The target is the DUF192 domain-containing protein from Basilea psittacipulmonis.

Target sequence: MIRSEGKKMIKKWMKHFAEYIGSKNVWTLSLEDKVIDIEFATSLKSRCRGLMGRTIPQRLLLIPNCKCVHTFGMSCPLTIYALNSRLKICAKKDSLVPNRIWGSLHAQYILEVPTHLKITNEELRKIHRFIFTKIVGSKKEMMSYMEKEYESFKS

Starting minibinder sequence: SDFEHMKALLQAIRAAKDAGDKELFDKFSANFEQNMELYKKGEPLKFDFTPKQLDKMMEELAKQ

The predicted pose of the binder on its target:
């Protein structure tokens, strides 16, 4: 379980990640024969909630700075992908049923996929490319923002 | 991460400016500028101070 100090670090990271993503944290992707939404968890609430909630979740969730997930309060199984710091898939849990916990020590990101969406390997590659592009692009934008803030200090 | 380290360095620059500590302002600024150039070249960043050192230095600056 995350200790008090661990909660502070996660809160700080989530604030920075929200700054990377900006105001839009849900994106719609057109796959071969379906359209899906992917949400980036940009708050502590969204991180803890995950896809928990209503009847049948219809979106994917990417959770940054995360090694473990739970399925309490879920209505359906999730297929979980762990991504390492280089955004490579390093572990997978197929069809994690509700009321379970799963994790990977090497994870830096967790992708939650409702199993009923039947995401193929080809579709997963497209989703992965989108995640990679968004995270890398957001870091570049934040570095540019920091440079602009620095220039303001020089005056 | 390098991003969080750069942000800590930027916060230290602001703290040095607010405190009027020109020596620390110049040191932190030089390291920030060096790292911005390294980042633009796609090269590894080089930090003169760890995040813990920066946090402590910011606390000392805030007391001035």
């Amino acid at each position: 379980m995350i200790r008090s100090e661990g909660k502070k670090m996660i809160k700080k990271w989530m604030k920075h990640f929200a700054e990377y993503i900006g105001s839009k944290n849900v994106w719609t992707l057109s796959l071969e024969d379906k359209v899906i939404d992917i949400e980036f968890a940009t708050s502590l609430k969204s991180r803890c909630r995950g896809l928990m909630g209503r009847t049948i979740p219809q979106r994917l969730l990417l959770i940054p700075n995360c090694k473990c997930v739970h399925t309490f309060g879920m209505s359906c199984p999730l297929t979980i992908y762990a991504l390492n710091s280089r955004l490579k898939i390093c572990a997978k849990k197929d069809s994690l049923v509700p009321n379970r916990i799963w994790g990977s020590l090497h994870a830096q990101y967790i992708l939650e996929v409702p199993t009923h969406l039947k995401i193929t390997n080809e579709e997963l590659r497209k989703i992965h490319r989108f995640i990679f592009t968004k995270i890398v692009g957001s870091k570049k934008e934040m570095m540019s923002y920091m440079e602009k803030e620095y220039e303001s200090f020089k005056s | 991460s390098d991003f969080e380290h750069m942000k800590a360095l930027l916060q230290a620059i602001r703290a040095a400016k607010d405190a009027g500590d020109k020596e620390l302002f110049d040191k932190f600024s030089a390291n920030f500028e060096q790292n911005m150039e390294l980042y633009k070249k796609g090269e590894p960043l080089k930090f003169d101070f760890t995040p813990k050192q920066l946090d402590k230095m910011m606390e000392e600056l805030a007391k001035q």

Every structure and outcome here is an in silico prediction, with binding judged from a model's scoring of the interface rather than measured.

## Round 1: K7M and D21N

In the starting binder, K7 on helix 1 only grazes target H16 and M146, and the loop residue D21 has no lasting target contact. Together, the two replacements are predicted to stabilize the complex greatly, and both are carried forward.

The binder shifts its pose. M7 lies against target R129, F132 and M146, while binder E4, A8 and Q11 all pick up R129. Removing a positive charge near that arginine and supplying a flexible nonpolar chain plausibly helps. N21 still makes no steady contact, but neither replacement is tested alone.

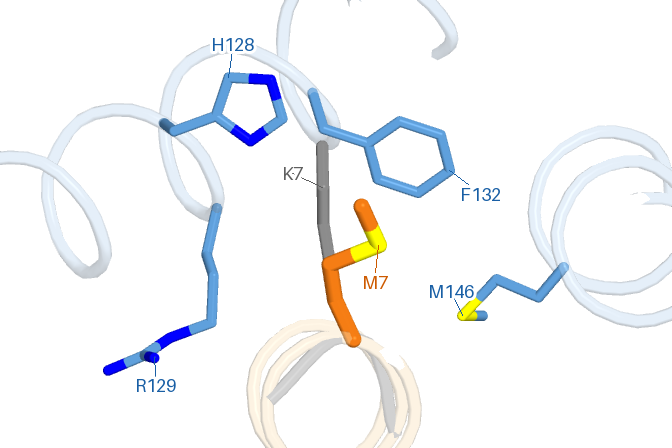
K7M, with the old binder laid onto the new pose, showing the old side chain in gray, the new one in orange and target H128, R129, F132 and M146 in blue. Only one of the repeated predictions is pictured each time, with dashes for its possible hydrogen bonds; the description keeps to bonds found in a majority of the models.

## Round 2: E59D

Binder E59, on helix 3, forms a salt bridge with target R125. Predicted binding is improved with aspartate, and this becomes the best design so far.

D59 keeps the bridge, though it also sits near the like charge of target E122. The shorter chain may hold its carboxylate more firmly, but the contacts do not clearly explain the gain.

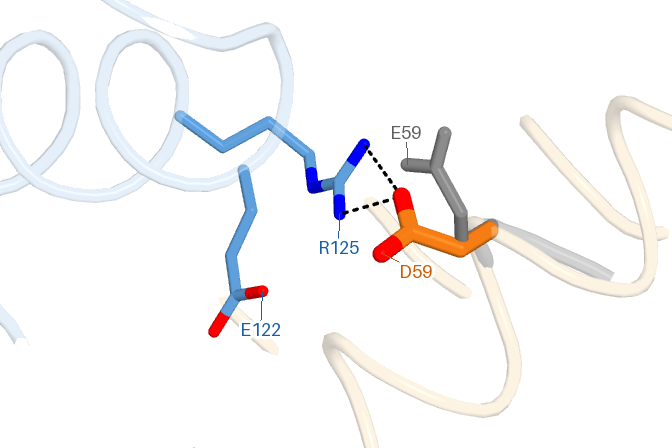
E59D with target E122 and R125.

## Round 3: D55S

On helix 3, binder D55 bridges to target R125 and R129, makes a backbone hydrogen bond with R125 and rests against the similarly charged E122. Serine is inferior by the score, so D55 stays.

S55 still hydrogen-bonds to R125, but both salt bridges disappear, and binder E4 loses R129. Pairing with two arginines apparently outweighs the repulsion from E122.

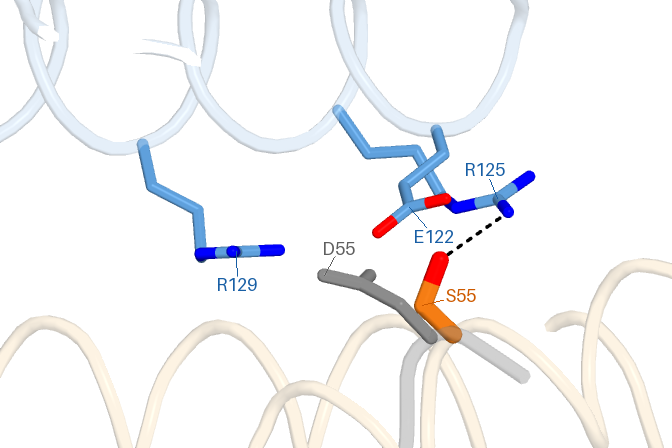
D55S with target E122, R125 and R129.

## Round 4: F32S

Binder F32 projects from helix 2 onto target M146 and Y150. The replacement is predicted to be severely damaging and is dropped.

S32 hardly reaches Y150, and binder L10 loses that tyrosine too. A small polar group probably leaves a hollow in the nonpolar interface, which a new bridge from binder R14 to target E149 does not offset.

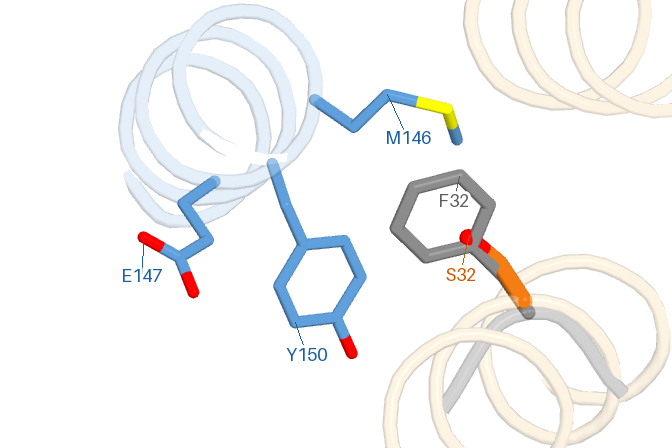
F32S with target M146, E147 and Y150.

## Round 5: F3T

Near the start of helix 1, binder F3 covers target K139, M142 and M143. Threonine is predicted to be tolerated, but with no gain it is not adopted.

T3 retains K139 and M142 and gives up M143, while binder Y39 gains target K139 and binder F32 gains target E147. An aromatic ring seems dispensable here.

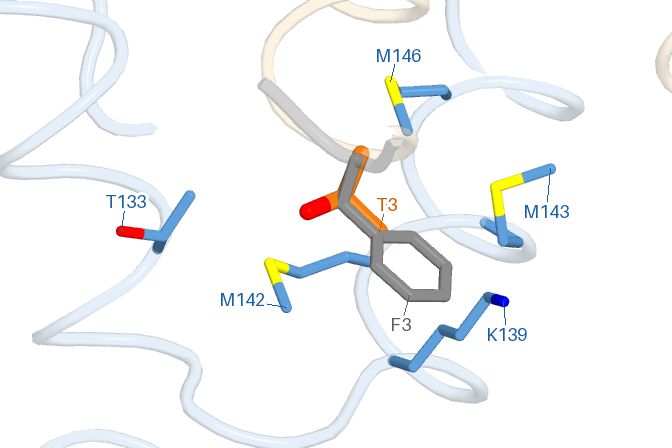
F3T with target K139, M142 and M143.

## Round 6: E33Q

Binder E33, on helix 2, lies against target Y150, hydrogen-bonds to it and forms a salt bridge with K154. Predicted binding is essentially unchanged, and E33 remains.

Q33 preserves both interactions with the tyrosine and loses only the bridge, which suggests that this charge pair contributes little.

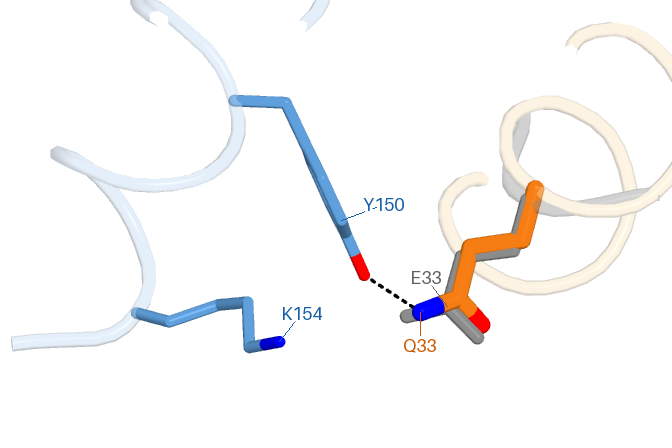
E33Q with target Y150 and K154.

## Round 7: Q11H and F32W

Binder Q11, on helix 1, hydrogen-bonds to target H128 and R129, while binder F32 sits on target M146 and Y150. The pair is computed to be unfavorable and is not kept.

W32 touches the same residues as phenylalanine. H11, however, loses both hydrogen bonds and merely brushes H128, and binder D55 loses its bridge to R125. The missing polar contacts are a likely cause, though the bulk of tryptophan may also count.

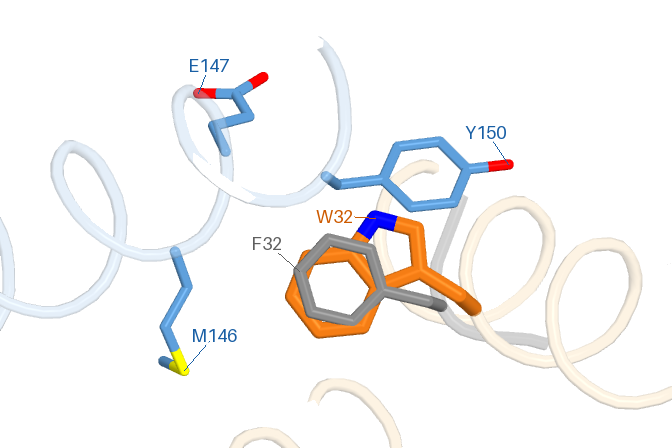
F32W with target M146, E147 and Y150.

## Round 8: M7F

Binder M7 nestles against target R129, F132 and M146. Phenylalanine is about level by the score, so methionine stays.

F7 holds all three contacts and adds target H128. The site appears to have room for a ring without rewarding the extra surface.

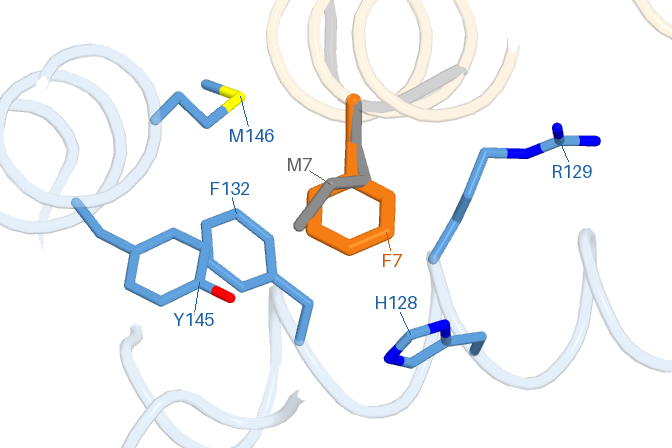
M7F with target H128, R129, F132 and M146.

## Round 9: F3L and M58E

Binder F3 contacts target K139, M142 and M143, and binder M58 on helix 3 leans on target R125. These replacements are predicted to destabilize the complex strongly, and both are discarded.

L3 keeps the partners of F3. E58 gains a salt bridge to R125, but binder D55 loses its own bridge and backbone hydrogen bond to that arginine. Since position 3 accepts threonine, suspicion falls on E58 crowding a third acid around R125, although it is not tested alone.

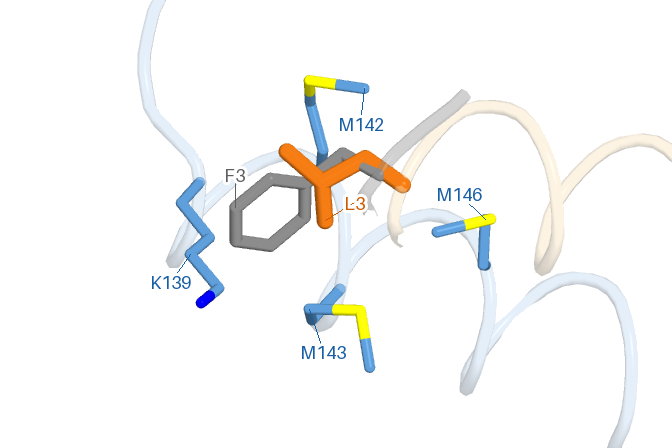
F3L with target K139, M142 and M143.

## Round 10: K17F

Binder K17, on helix 1, rests on target F153 and hydrogen-bonds to its backbone. The replacement is computed to be neutral, and lysine is retained.

F17 still meets F153, but the hydrogen bond is gone and binder L10 no longer touches that ring. The aromatic contact may just balance those losses.

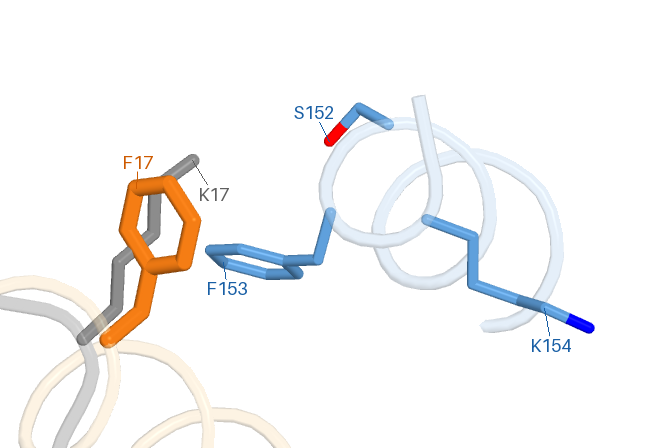
K17F with target S152, F153 and K154.

## Round 11: E4Y

Binder E4, on helix 1, lies alongside target R129. Tyrosine reduces predicted binding and is not carried forward.

Y4 keeps that contact and adds a hydrogen bond to R129, while binder F3 gains target M146, so the contacts do not explain the decline. A bulky ring may suit this spot less well than a slim polar chain.

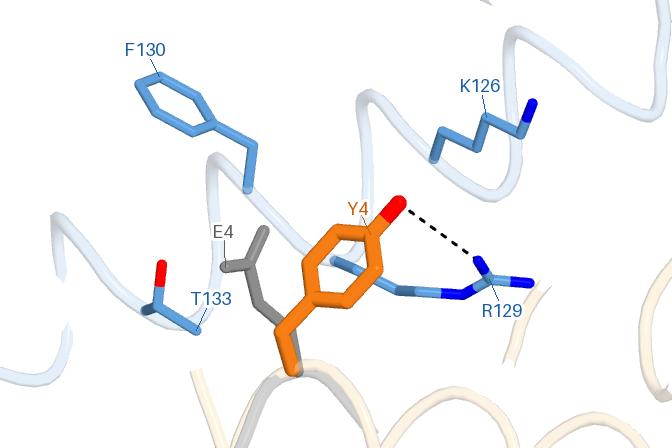
E4Y with target K126, R129, F130 and T133.

## Round 12: E4L and D55V

Binder E4 touches target R129, and binder D55 bridges to both R125 and R129. The double replacement is far inferior by the score, and both acids stay.

The pose changes, with L4 on target W13 and V55 on target I2. Binder M7 loses R129 and F132, and binder A8 loses R129. Nonpolar side chains probably cannot hold the binder at the arginines. This agrees with D55S, though the share of each replacement is unknown.

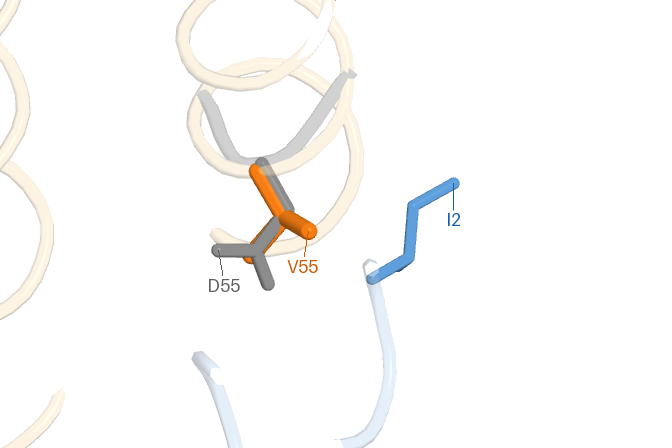
D55V, with the old binder laid onto the new pose, beside target I2.

## Round 13: E4Q and F32Y

Binder E4 contacts target R129, and binder F32 is seated on target M146 and Y150. The combination is predicted to be tolerated without benefit, leaving the best design so far as it is.

Q4 stays on R129. Y32 keeps Y150 and trades packing against M146 for a hydrogen bond to its backbone, while binder K52 loses its bridge to target E32. Unless opposing effects cancel, position 4 needs no charge and position 32 accepts a similarly sized ring.

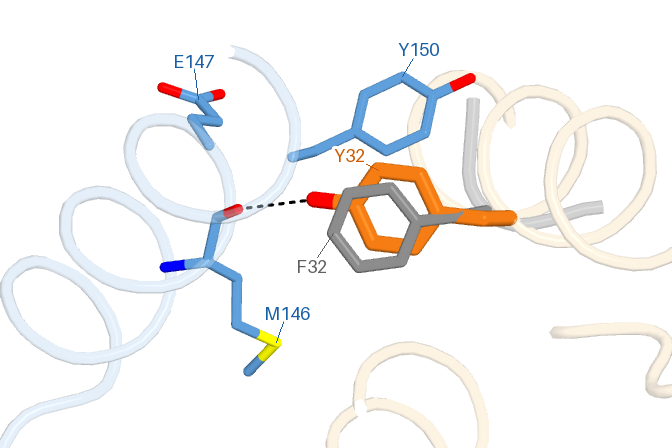
F32Y with target M146, E147 and Y150.

## Round 14: S29H

Binder S29, on helix 2, sits against target Y150. Histidine is computed to be highly unfavorable, so serine remains.

H29 keeps the contact and even hydrogen-bonds to Y150, which leaves the loss without an evident cause. One possibility is that the ring is too large for the space beside the tyrosine.

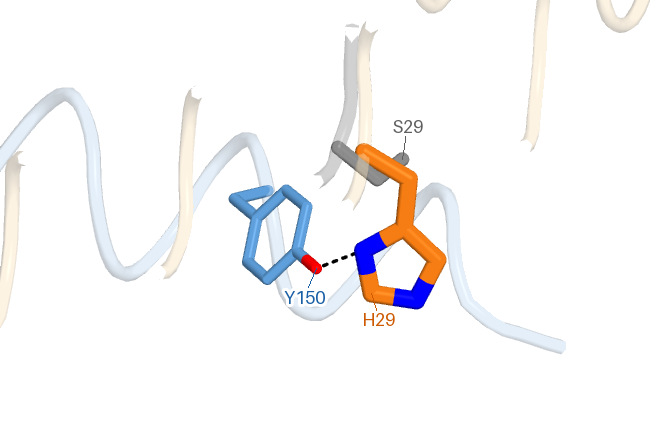
S29H with target Y150.

## Round 15: M7Y

Binder M7 occupies the patch formed by target R129, F132 and M146. With tyrosine, predicted binding is about the same, and M7 is kept.

Like phenylalanine, Y7 maintains these contacts and extends to target H128. The site seems to accept various large, uncharged side chains.

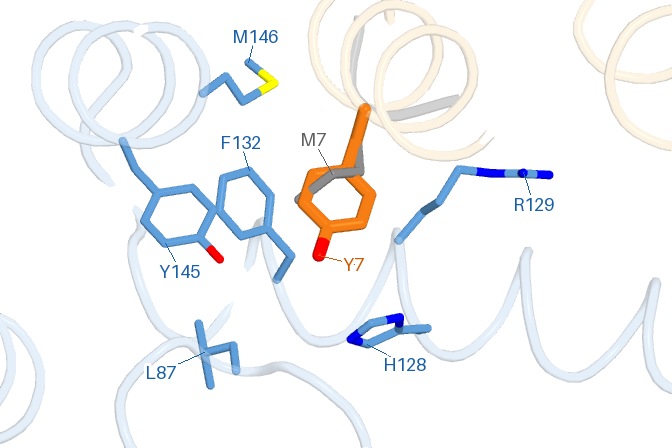
M7Y with target H128, R129, F132 and M146.

## Round 16: L10E and D59K

Binder L10, on helix 1, fits among target M146, E149, Y150 and F153, while binder D59 pairs with target R125. The two replacements are predicted to be very damaging, and neither is kept.

E10 abandons the leucine's contacts for a salt bridge with target K88, and K59 only skims E122 and R125. Both lost nonpolar packing and the reversed charge beside R125 could contribute, and this round cannot separate them.

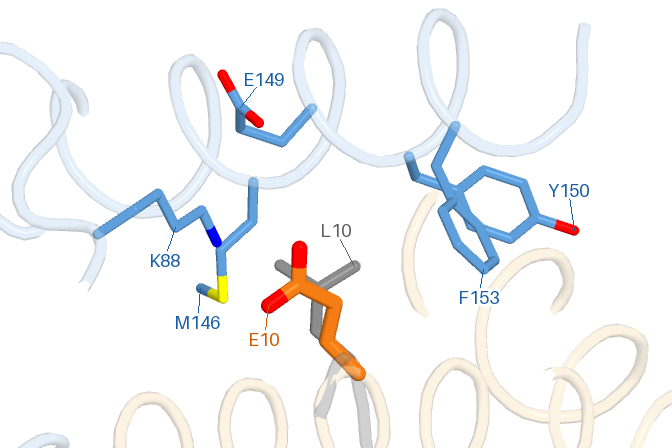
L10E with target K88, M146, E149, Y150 and F153.

## The final design

The best design overall comes from round 2 and carries K7M, D21N and E59D. It is far superior to the starting binder by the score, and its interface is predicted with confidence.

Final sequence: SDFEHMMALLQAIRAAKDAGNKELFDKFSANFEQNMELYKKGEPLKFDFTPKQLDKMMDELAKQ

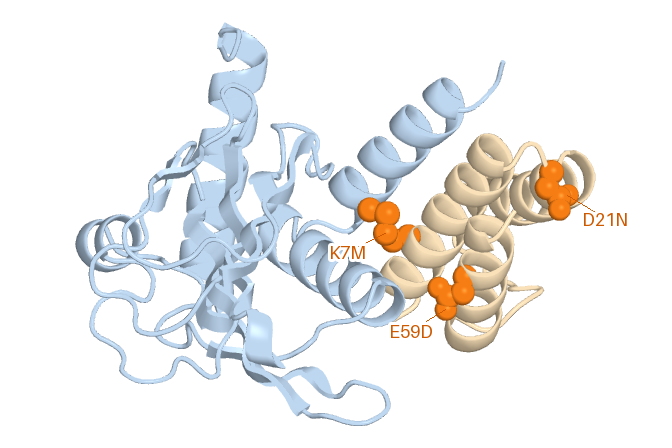
The whole final complex, with the target in pale blue, the binder in pale orange and the side chains that differ from the start as orange spheres.

## What the target wants

The predictions favor nonpolar cover for target F132, M146, Y150 and F153. On the binder, that means a large uncharged residue at 7 (methionine, phenylalanine or tyrosine), a ring of about phenylalanine's size at 32 and probably leucine at 10. Beside target Y150, binder position 29 does much better with serine than with histidine.

At target R125 and R129, the predictions favor aspartates at binder 55 and 59. A slim polar residue at binder 4 and a hydrogen-bonding glutamine at 11 also appear to suit R129. Binder positions 3, 17 and 33 are more forgiving.

The changes to avoid are a small polar residue at binder 32, loss of the acid at 55, and histidine at 29 or tyrosine at 4. On the evidence of paired replacements only, acids at 10 or 58 and lysine at 59 are also suspect. An added hydrogen bond or salt bridge is not enough by itself, since several designs gain one while their predicted binding falls.